Tuning a nanobody against N(4)-acetylcytidine amidohydrolase

The target, N(4)-acetylcytidine amidohydrolase: MQPNDITFFQRFQDDILAGRKTITIRDESESHFKTGDVLRVGRFEDDGYFCTIEVTATSTVTLDTLTEKHAEQENMTLTELKKVIADIYPGQTQFYVIEFKCL

The starting nanobody: EVQLVESGGGVVQPGGSLRLSCAASGFTISTNLMYWYRQAAGIERELIASIDSDGTTTYVDSVKGRFTISRDNSENTMYLQMNSLRAEDTGLYYCTAVDERIAAIGPKEDLMYWGQGTLVTVSS

In silico complex, binder last:
Amino acid sequence: MQPNDITFFQRFQDDILAGRKTITIRDESESHFKTGDVLRVGRFEDDGYFCTIEVTATSTVTLDTLTEKHAEQENMTLTELKKVIADIYPGQTQFYVIEFKCL
Amino acid sequence: EVQLVESGGGVVQPGGSLRLSCAASGFTISTNLMYWYRQAAGIERELIASIDSDGTTTYVDSVKGRFTISRDNSENTMYLQMNSLRAEDTGLYYCTAVDERIAAIGPKEDLMYWGQGTLVTVSS
Repeated sequence: MQPNDITFFQRFQDDILAGRKTITIRDESESHFKTGDVLRVGRFEDDGYFCTIEVTATSTVTLDTLTEKHAEQENMTLTELKKVIADIYPGQTQFYVIEFKCL
Repeated sequence: EVQLVESGGGVVQPGGSLRLSCAASGFTISTNLMYWYRQAAGIERELIASIDSDGTTTYVDSVKGRFTISRDNSENTMYLQMNSLRAEDTGLYYCTAVDERIAAIGPKEDLMYWGQGTLVTVSS
């Protein structure tokens, strides 16, 4: 059995499968994905495979370059998203955006 | 400063019951995703139950109908009621928590808080 390449919280599984969630923001440890990569996706909680995605774009952002689109994908306002990132990742300034589609 | 402390483990016969507690300090559990994991000797931790901030629960098949996860926000404590215990339930039981807002960024294991575990032994 091939291991999963990336995980999401289980609460996002339905959104990913339905195509409602197509963006994820990651830190440097997950900065190696490239457009065209085909990734096995698992639930963070149990590593259970639930779909395969294709990376459609990658980019980097800072707190200052986050957009309303990023925030909508995380079910937050932009102000909330910036605060959450600052609270949870103090001292980190660069984040990695992965856009994807469910295959 | 953040701590999760499990208690309520012990030795019990098959068919018995135990209630585990997970007392949190240094943060408020009401806005956290919370989980129970267990680890038998020599294998990786396995998820057994989850509860999110709105009270939605999930269980792995092996414990459905026997275990109930719950929490009391006023006591800042999560519980696991374990009924109809089996020998296969023997293991070290951990509670974990992660700030629900972390869902804004992909999950990262080092942002989870873990307790030290409470031992449950089911033997005749």

The nanobody's CDR3 lies across a hydrophobic patch that includes target Phe9, Phe12, Ile25, Phe44, Met76, Ile88 and Tyr89. Polar contacts go to target Gln10, Arg11, Asp27, Glu45 and Asp87. Numbering is sequential along each chain and follows no antibody scheme.

All structures and binding effects here are a model's predictions, and none has been measured. Each step modifies the baseline, meaning the best design so far.

1. Changing binder Leu33 to Arg in CDR1 is predicted to impair binding. Leucine rests against target Phe9, whereas arginine lies against Gln10, and binder Ser50 loses its hydrogen bond to that glutamine. Giving up a nonpolar contact with an aromatic ring is a plausible cost. The starting design remains the baseline.

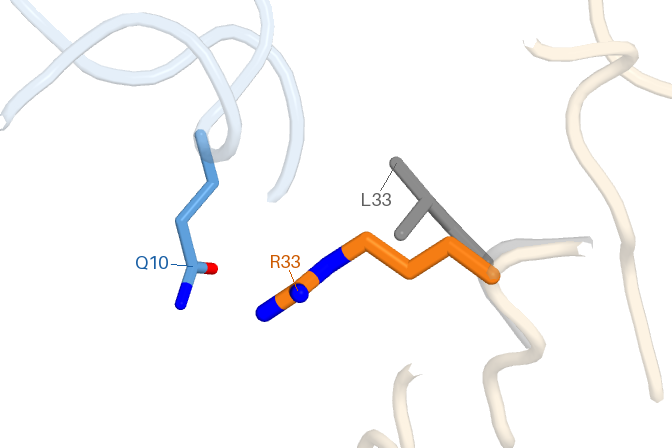
Leu33 to Arg near target Gln10, with the old binder laid onto the new pose, the old side chain gray, the new one orange and the target blue. Here and below, any dashes link polar atoms that lie close in one sampled model; the text counts only contacts that most of the models share.

2. Binder Tyr35 to Ile, also in CDR1, is predicted to be harmless, with no gain, and is not kept. Tyrosine packs against target Glu45 and hydrogen-bonds to it, while isoleucine has no hydroxyl and hardly reaches it. New contacts from binder Leu33 to target Glu45, and binder Ile105 to target Arg26, may compensate.

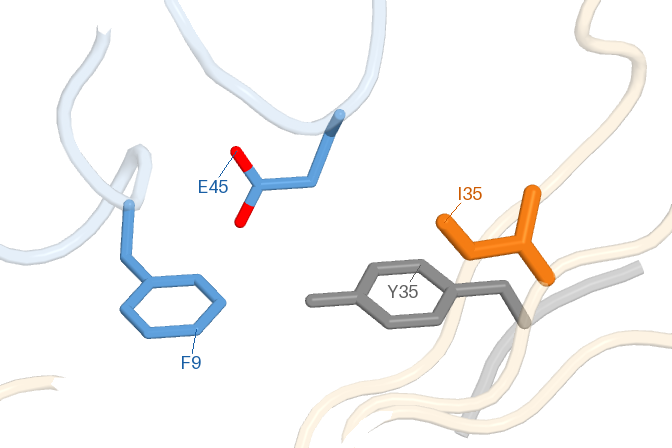
Tyr35 to Ile beside target Phe9 and Glu45.

3. Binder Tyr35 to Asn is predicted to leave binding about the same, so the baseline stands. The short amide also only grazes target Glu45, suggesting that the tyrosine's hydrogen bond is dispensable. Both Tyr35 replacements lose the bond from binder Ser50 to target Gln10, so that loss alone probably doesn't explain step 1.

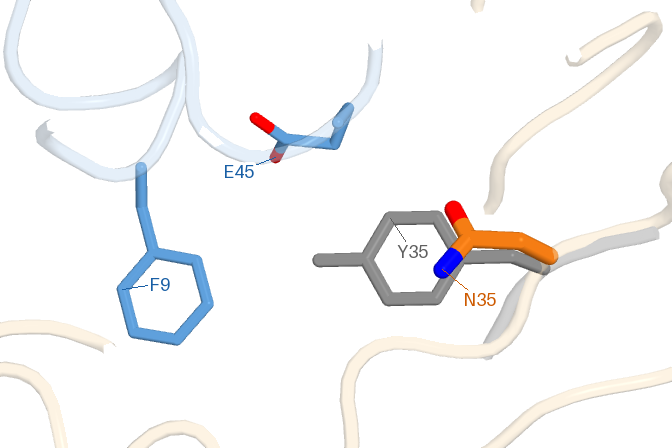
Tyr35 to Asn beside target Phe9 and Glu45.

4. In CDR3, binder Pro107 to Ala is predicted to improve binding greatly. Proline touches target Thr7, Phe8, Phe9 and Phe44, and alanine keeps only Phe9 and Phe44. However, binder Ile105 gains packing against target Met76, Leu81 and Val84, while binder Lys108 loses its salt bridge to target Asp27. Removing proline's backbone constraint may let the loop settle better into the hydrophobic patch. This becomes the baseline.

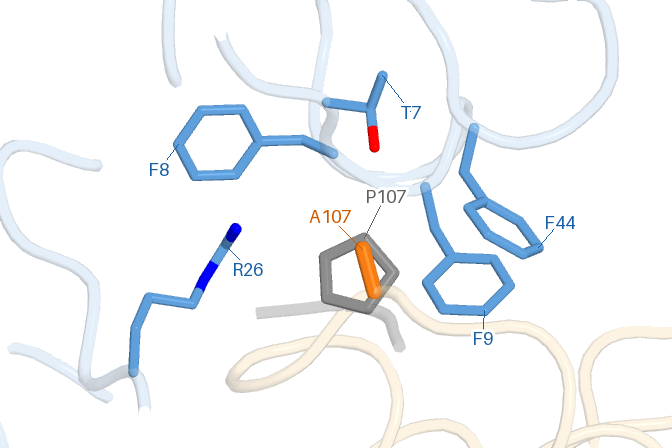
Pro107 to Ala among target Thr7, Phe8, Phe9, Arg26 and Phe44.

5. Binder Asp52 to Ser in CDR2 is predicted to be harmful. Aspartate lies against target Arg11, which the shorter, neutral serine scarcely meets, and binder Ser50 again loses its bond to target Gln10. A negative charge beside the arginine seems useful, and Asp52 stays.

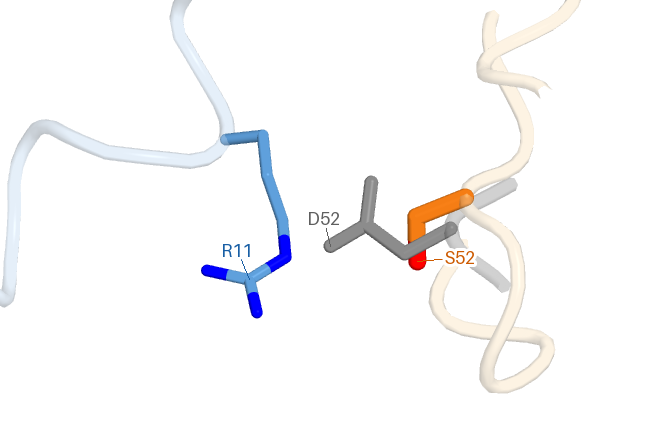
Asp52 to Ser next to target Arg11.

6. Together, binder Gly106 to Thr and Lys108 to Ser in CDR3 are predicted to improve binding. In the baseline, glycine only brushes the target. Threonine hydrogen-bonds to target Arg26 and Tyr89 and packs against Arg26 and Ile88, a setting that suits its hydroxyl and methyl groups. Serine gives up lysine's packing and hydrogen bond with target Ile88, while binder Ile105 gains a backbone-to-backbone hydrogen bond with target Ile25. The contacts point toward threonine, but neither replacement is tested alone. Both enter the baseline.

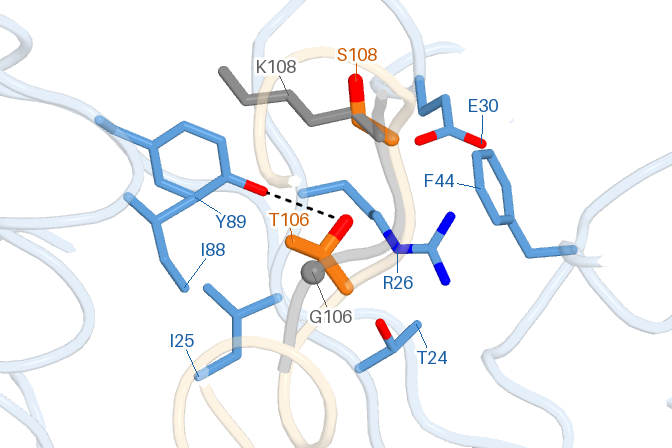
Gly106 to Thr and Lys108 to Ser, with target Ile25, Arg26, Phe44, Ile88 and Tyr89.

7. Binder Glu100 to Trp in CDR3 is predicted to impair binding and is dropped. Glutamate forms a salt bridge with target Arg11, whereas the bulky indole merely skims target Phe12. Binder Tyr37 also loses its hydrogen bond to the backbone of target Glu45. As in step 5, removing an acid near Arg11 appears costly.

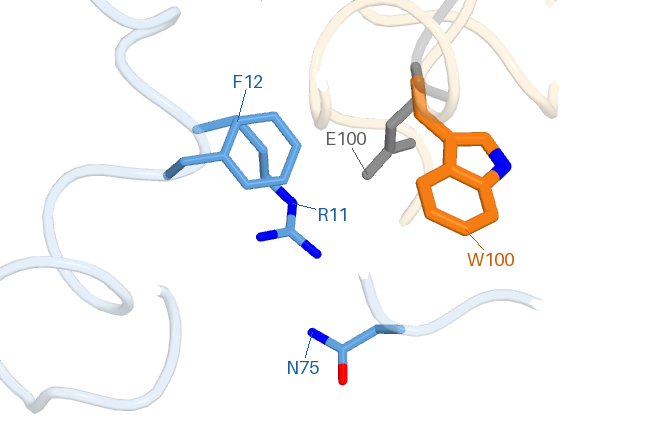
Glu100 to Trp near target Arg11, Phe12 and Asn75.

8. Pairing binder Glu100 to Tyr with Ala103 to Tyr is predicted to be very harmful, and neither is kept. The model cannot place this binder reliably, so its new contacts are unknown. Tyrosine cannot reproduce the salt bridge to target Arg11, and a large ring might not fit where Ala103 meets target Phe9.

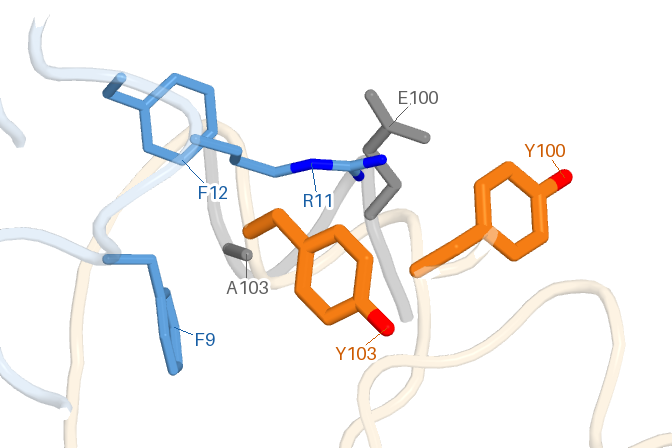
Glu100 to Tyr and Ala103 to Tyr, with target Phe9, Arg11 and Phe12.

9. Binder Ala103 to Trp plus Ile105 to Glu is predicted to impair binding severely, leaving the baseline unchanged. No trustworthy pose emerges. In the baseline, Ile105 nestles among target Ile25, Glu74, Met76 and Ile88, so glutamate would put a charge in largely nonpolar surroundings beside another acid. Tryptophan could also crowd target Phe9, and the effects cannot be separated.

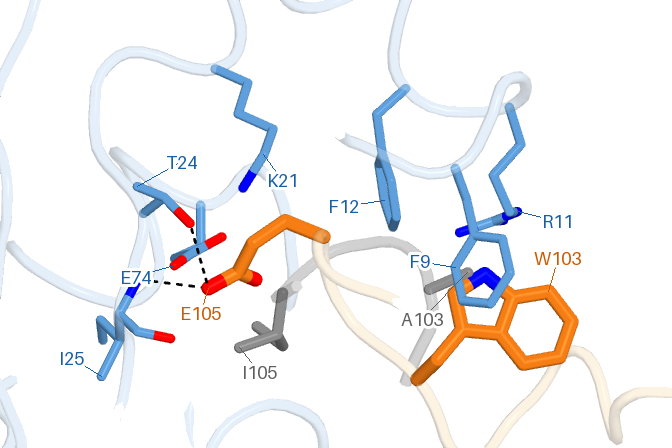
Ala103 to Trp and Ile105 to Glu, with target Phe9, Phe12, Ile25 and Glu74.

10. Binder Ile105 to Met with Met112 to Trp, both in CDR3, is predicted to be strongly harmful and is discarded. Methionine at 105 still touches target Ile25 and Glu74, but trades Met76 and Ile88 for Leu81, Val84 and Ile85, and loses the backbone pairing with Ile25. Tryptophan at 112 keeps the contacts with target Phe9 and Phe44. A shifted loop could explain the result, though either replacement might cause it.

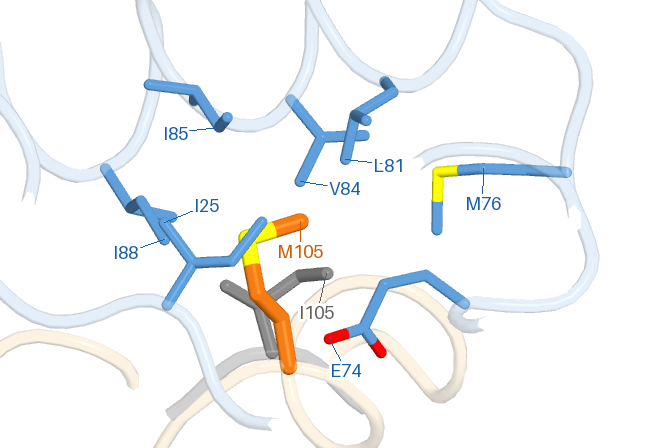
Ile105 to Met among target Ile25, Glu74, Met76, Leu81, Val84, Ile85 and Ile88.

11. Combining binder Ile105 to Ala and Glu109 to Leu is predicted to impair binding greatly, so the baseline holds. The complex is too uncertain to read contacts from. Glu109 only grazes target Phe44 beforehand, which makes the loss of isoleucine's hydrophobic bulk the likelier cause, although this step does not isolate it.

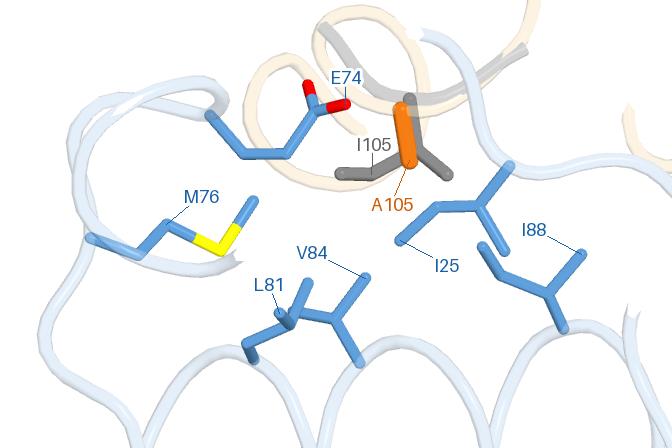
Ile105 to Ala among target Ile25, Glu74, Met76, Leu81, Val84 and Ile88.

12. Binder Thr28 to Ser in CDR1 is predicted to be neutral. Neither residue makes a lasting contact with the target, so removing a methyl group presumably matters little. Thr28 stays.

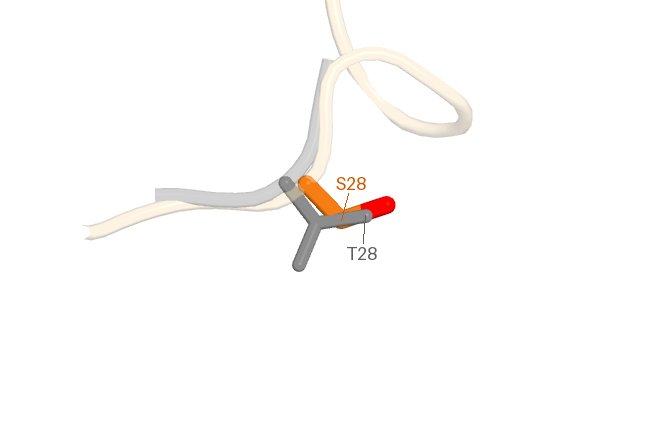
Thr28 to Ser, with no target residue close enough to draw.

13. Binder Thr106 to Ser is predicted to be harmless but no better, and threonine is retained. Serine keeps the hydrogen bond to target Tyr89 and the packing against Ile88 while letting go of Arg26. This suggests that a small hydroxyl side chain suffices and the Arg26 contacts are optional.

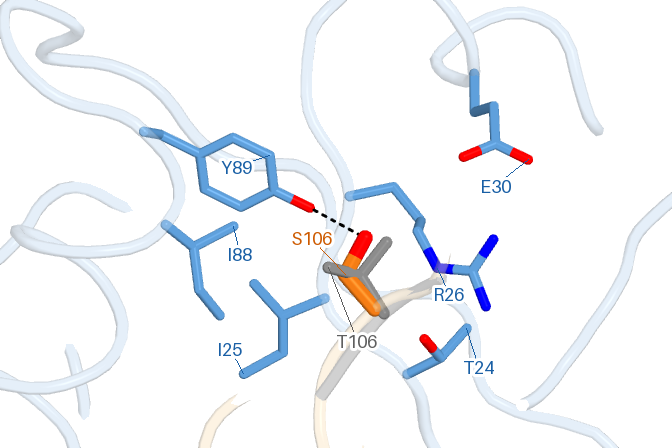
Thr106 to Ser near target Arg26, Ile88 and Tyr89.

14. Binder Glu100 to Asn and Ala104 to Val are jointly predicted to be very harmful and are not carried forward. Asparagine meets target Arg11 with a hydrogen bond instead of a salt bridge. Valine retains alanine's contacts with target Phe12 and Lys21 and adds Glu74 and Met76. Yet binder Tyr37, Ile105 and Thr106 lose their hydrogen bonds to target Glu45, Ile25 and Tyr89, respectively. The extra bulk may displace the loop, and the missing charge may contribute too.

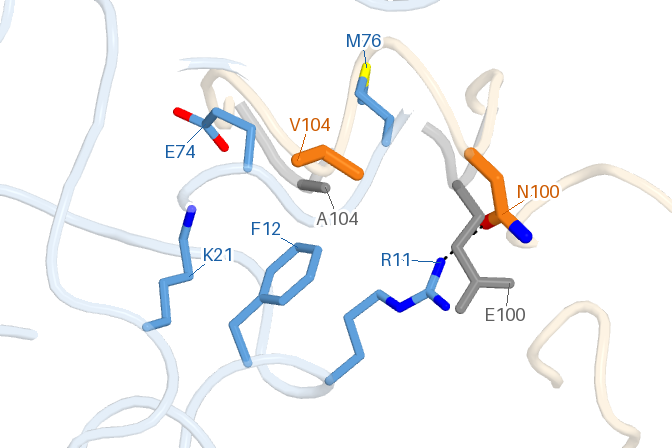
Glu100 to Asn and Ala104 to Val, with target Arg11, Phe12, Lys21, Glu74 and Met76.

15. Binder Thr58 to Pro in CDR2, together with Thr106 to Asp, is predicted to impair binding sharply, so both are dropped. Target Gln10 loses its hydrogen bonds from binder Thr58 and Ser50. Aspartate forms a salt bridge with target Arg26 but leaves Tyr89 and Ile88, and binder Ile105 no longer pairs with the target Ile25 backbone. The new charge pair apparently cannot offset the combined losses.

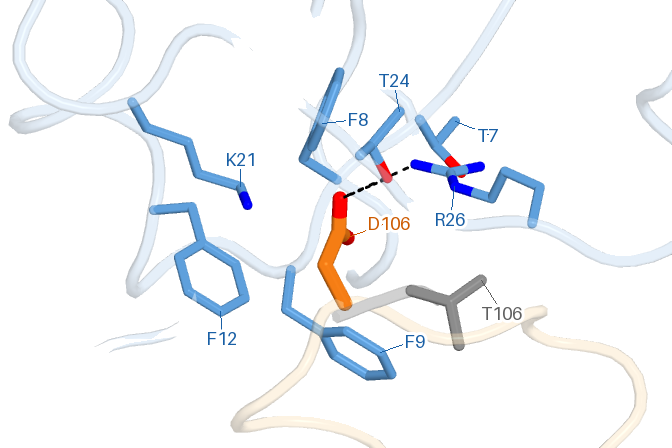
Thr106 to Asp near target Phe9, Lys21, Thr24 and Arg26.

16. Binder Leu33 to Asp with Ala104 to Pro is predicted to be highly harmful and is rejected. There is no dependable pose to inspect. In the baseline, Leu33 rests on target Arg11, while Ala104 touches target Phe12 and hydrogen-bonds through its backbone to target Lys21. Proline could distort that backbone, and aspartate removes a nonpolar side chain, so either may be responsible.

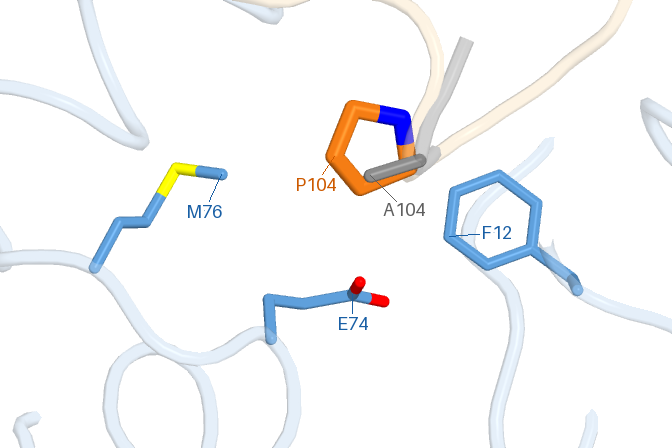
Ala104 to Pro near target Phe12, Glu74 and Met76.

The best design overall comes from step 6. It carries Gly106 to Thr, Pro107 to Ala and Lys108 to Ser, and is predicted to bind far better than the start, with a confidently modelled interface.

Its sequence: EVQLVESGGGVVQPGGSLRLSCAASGFTISTNLMYWYRQAAGIERELIASIDSDGTTTYVDSVKGRFTISRDNSENTMYLQMNSLRAEDTGLYYCTAVDERIAAITASEDLMYWGQGTLVTVSS

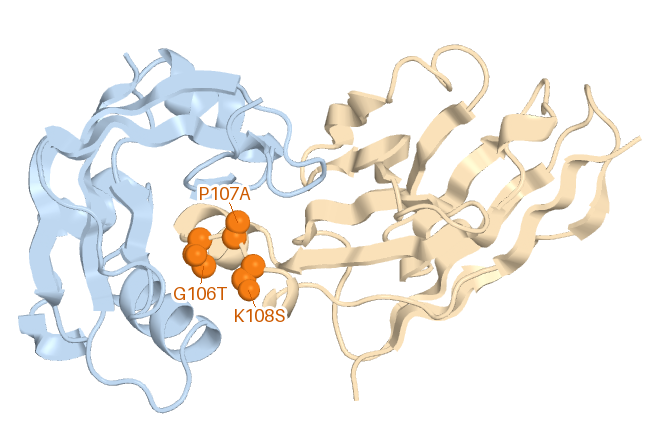
The final complex, with the target pale blue, the binder pale orange and side chains that differ from the start as orange spheres.

For this target, the predictions favor a CDR3 that fits closely into the hydrophobic patch and pairs its backbone with target Ile25. On the binder, that means isoleucine at 105, threonine or serine at 106 to reach target Tyr89 and Ile88, and alanine rather than proline at 107 against target Phe9 and Phe44. They also favor acids at binder 52 and 100 facing target Arg11, and leucine over arginine at 33. Binder positions 28 and 35 tolerate the replacements tried.

The predictions argue against removing those acids, enlarging binder Ala103 or Ala104, or exchanging Ile105 for a charged, smaller or unbranched residue. The warnings for 103 to 105 are less certain, because they rest entirely on paired replacements.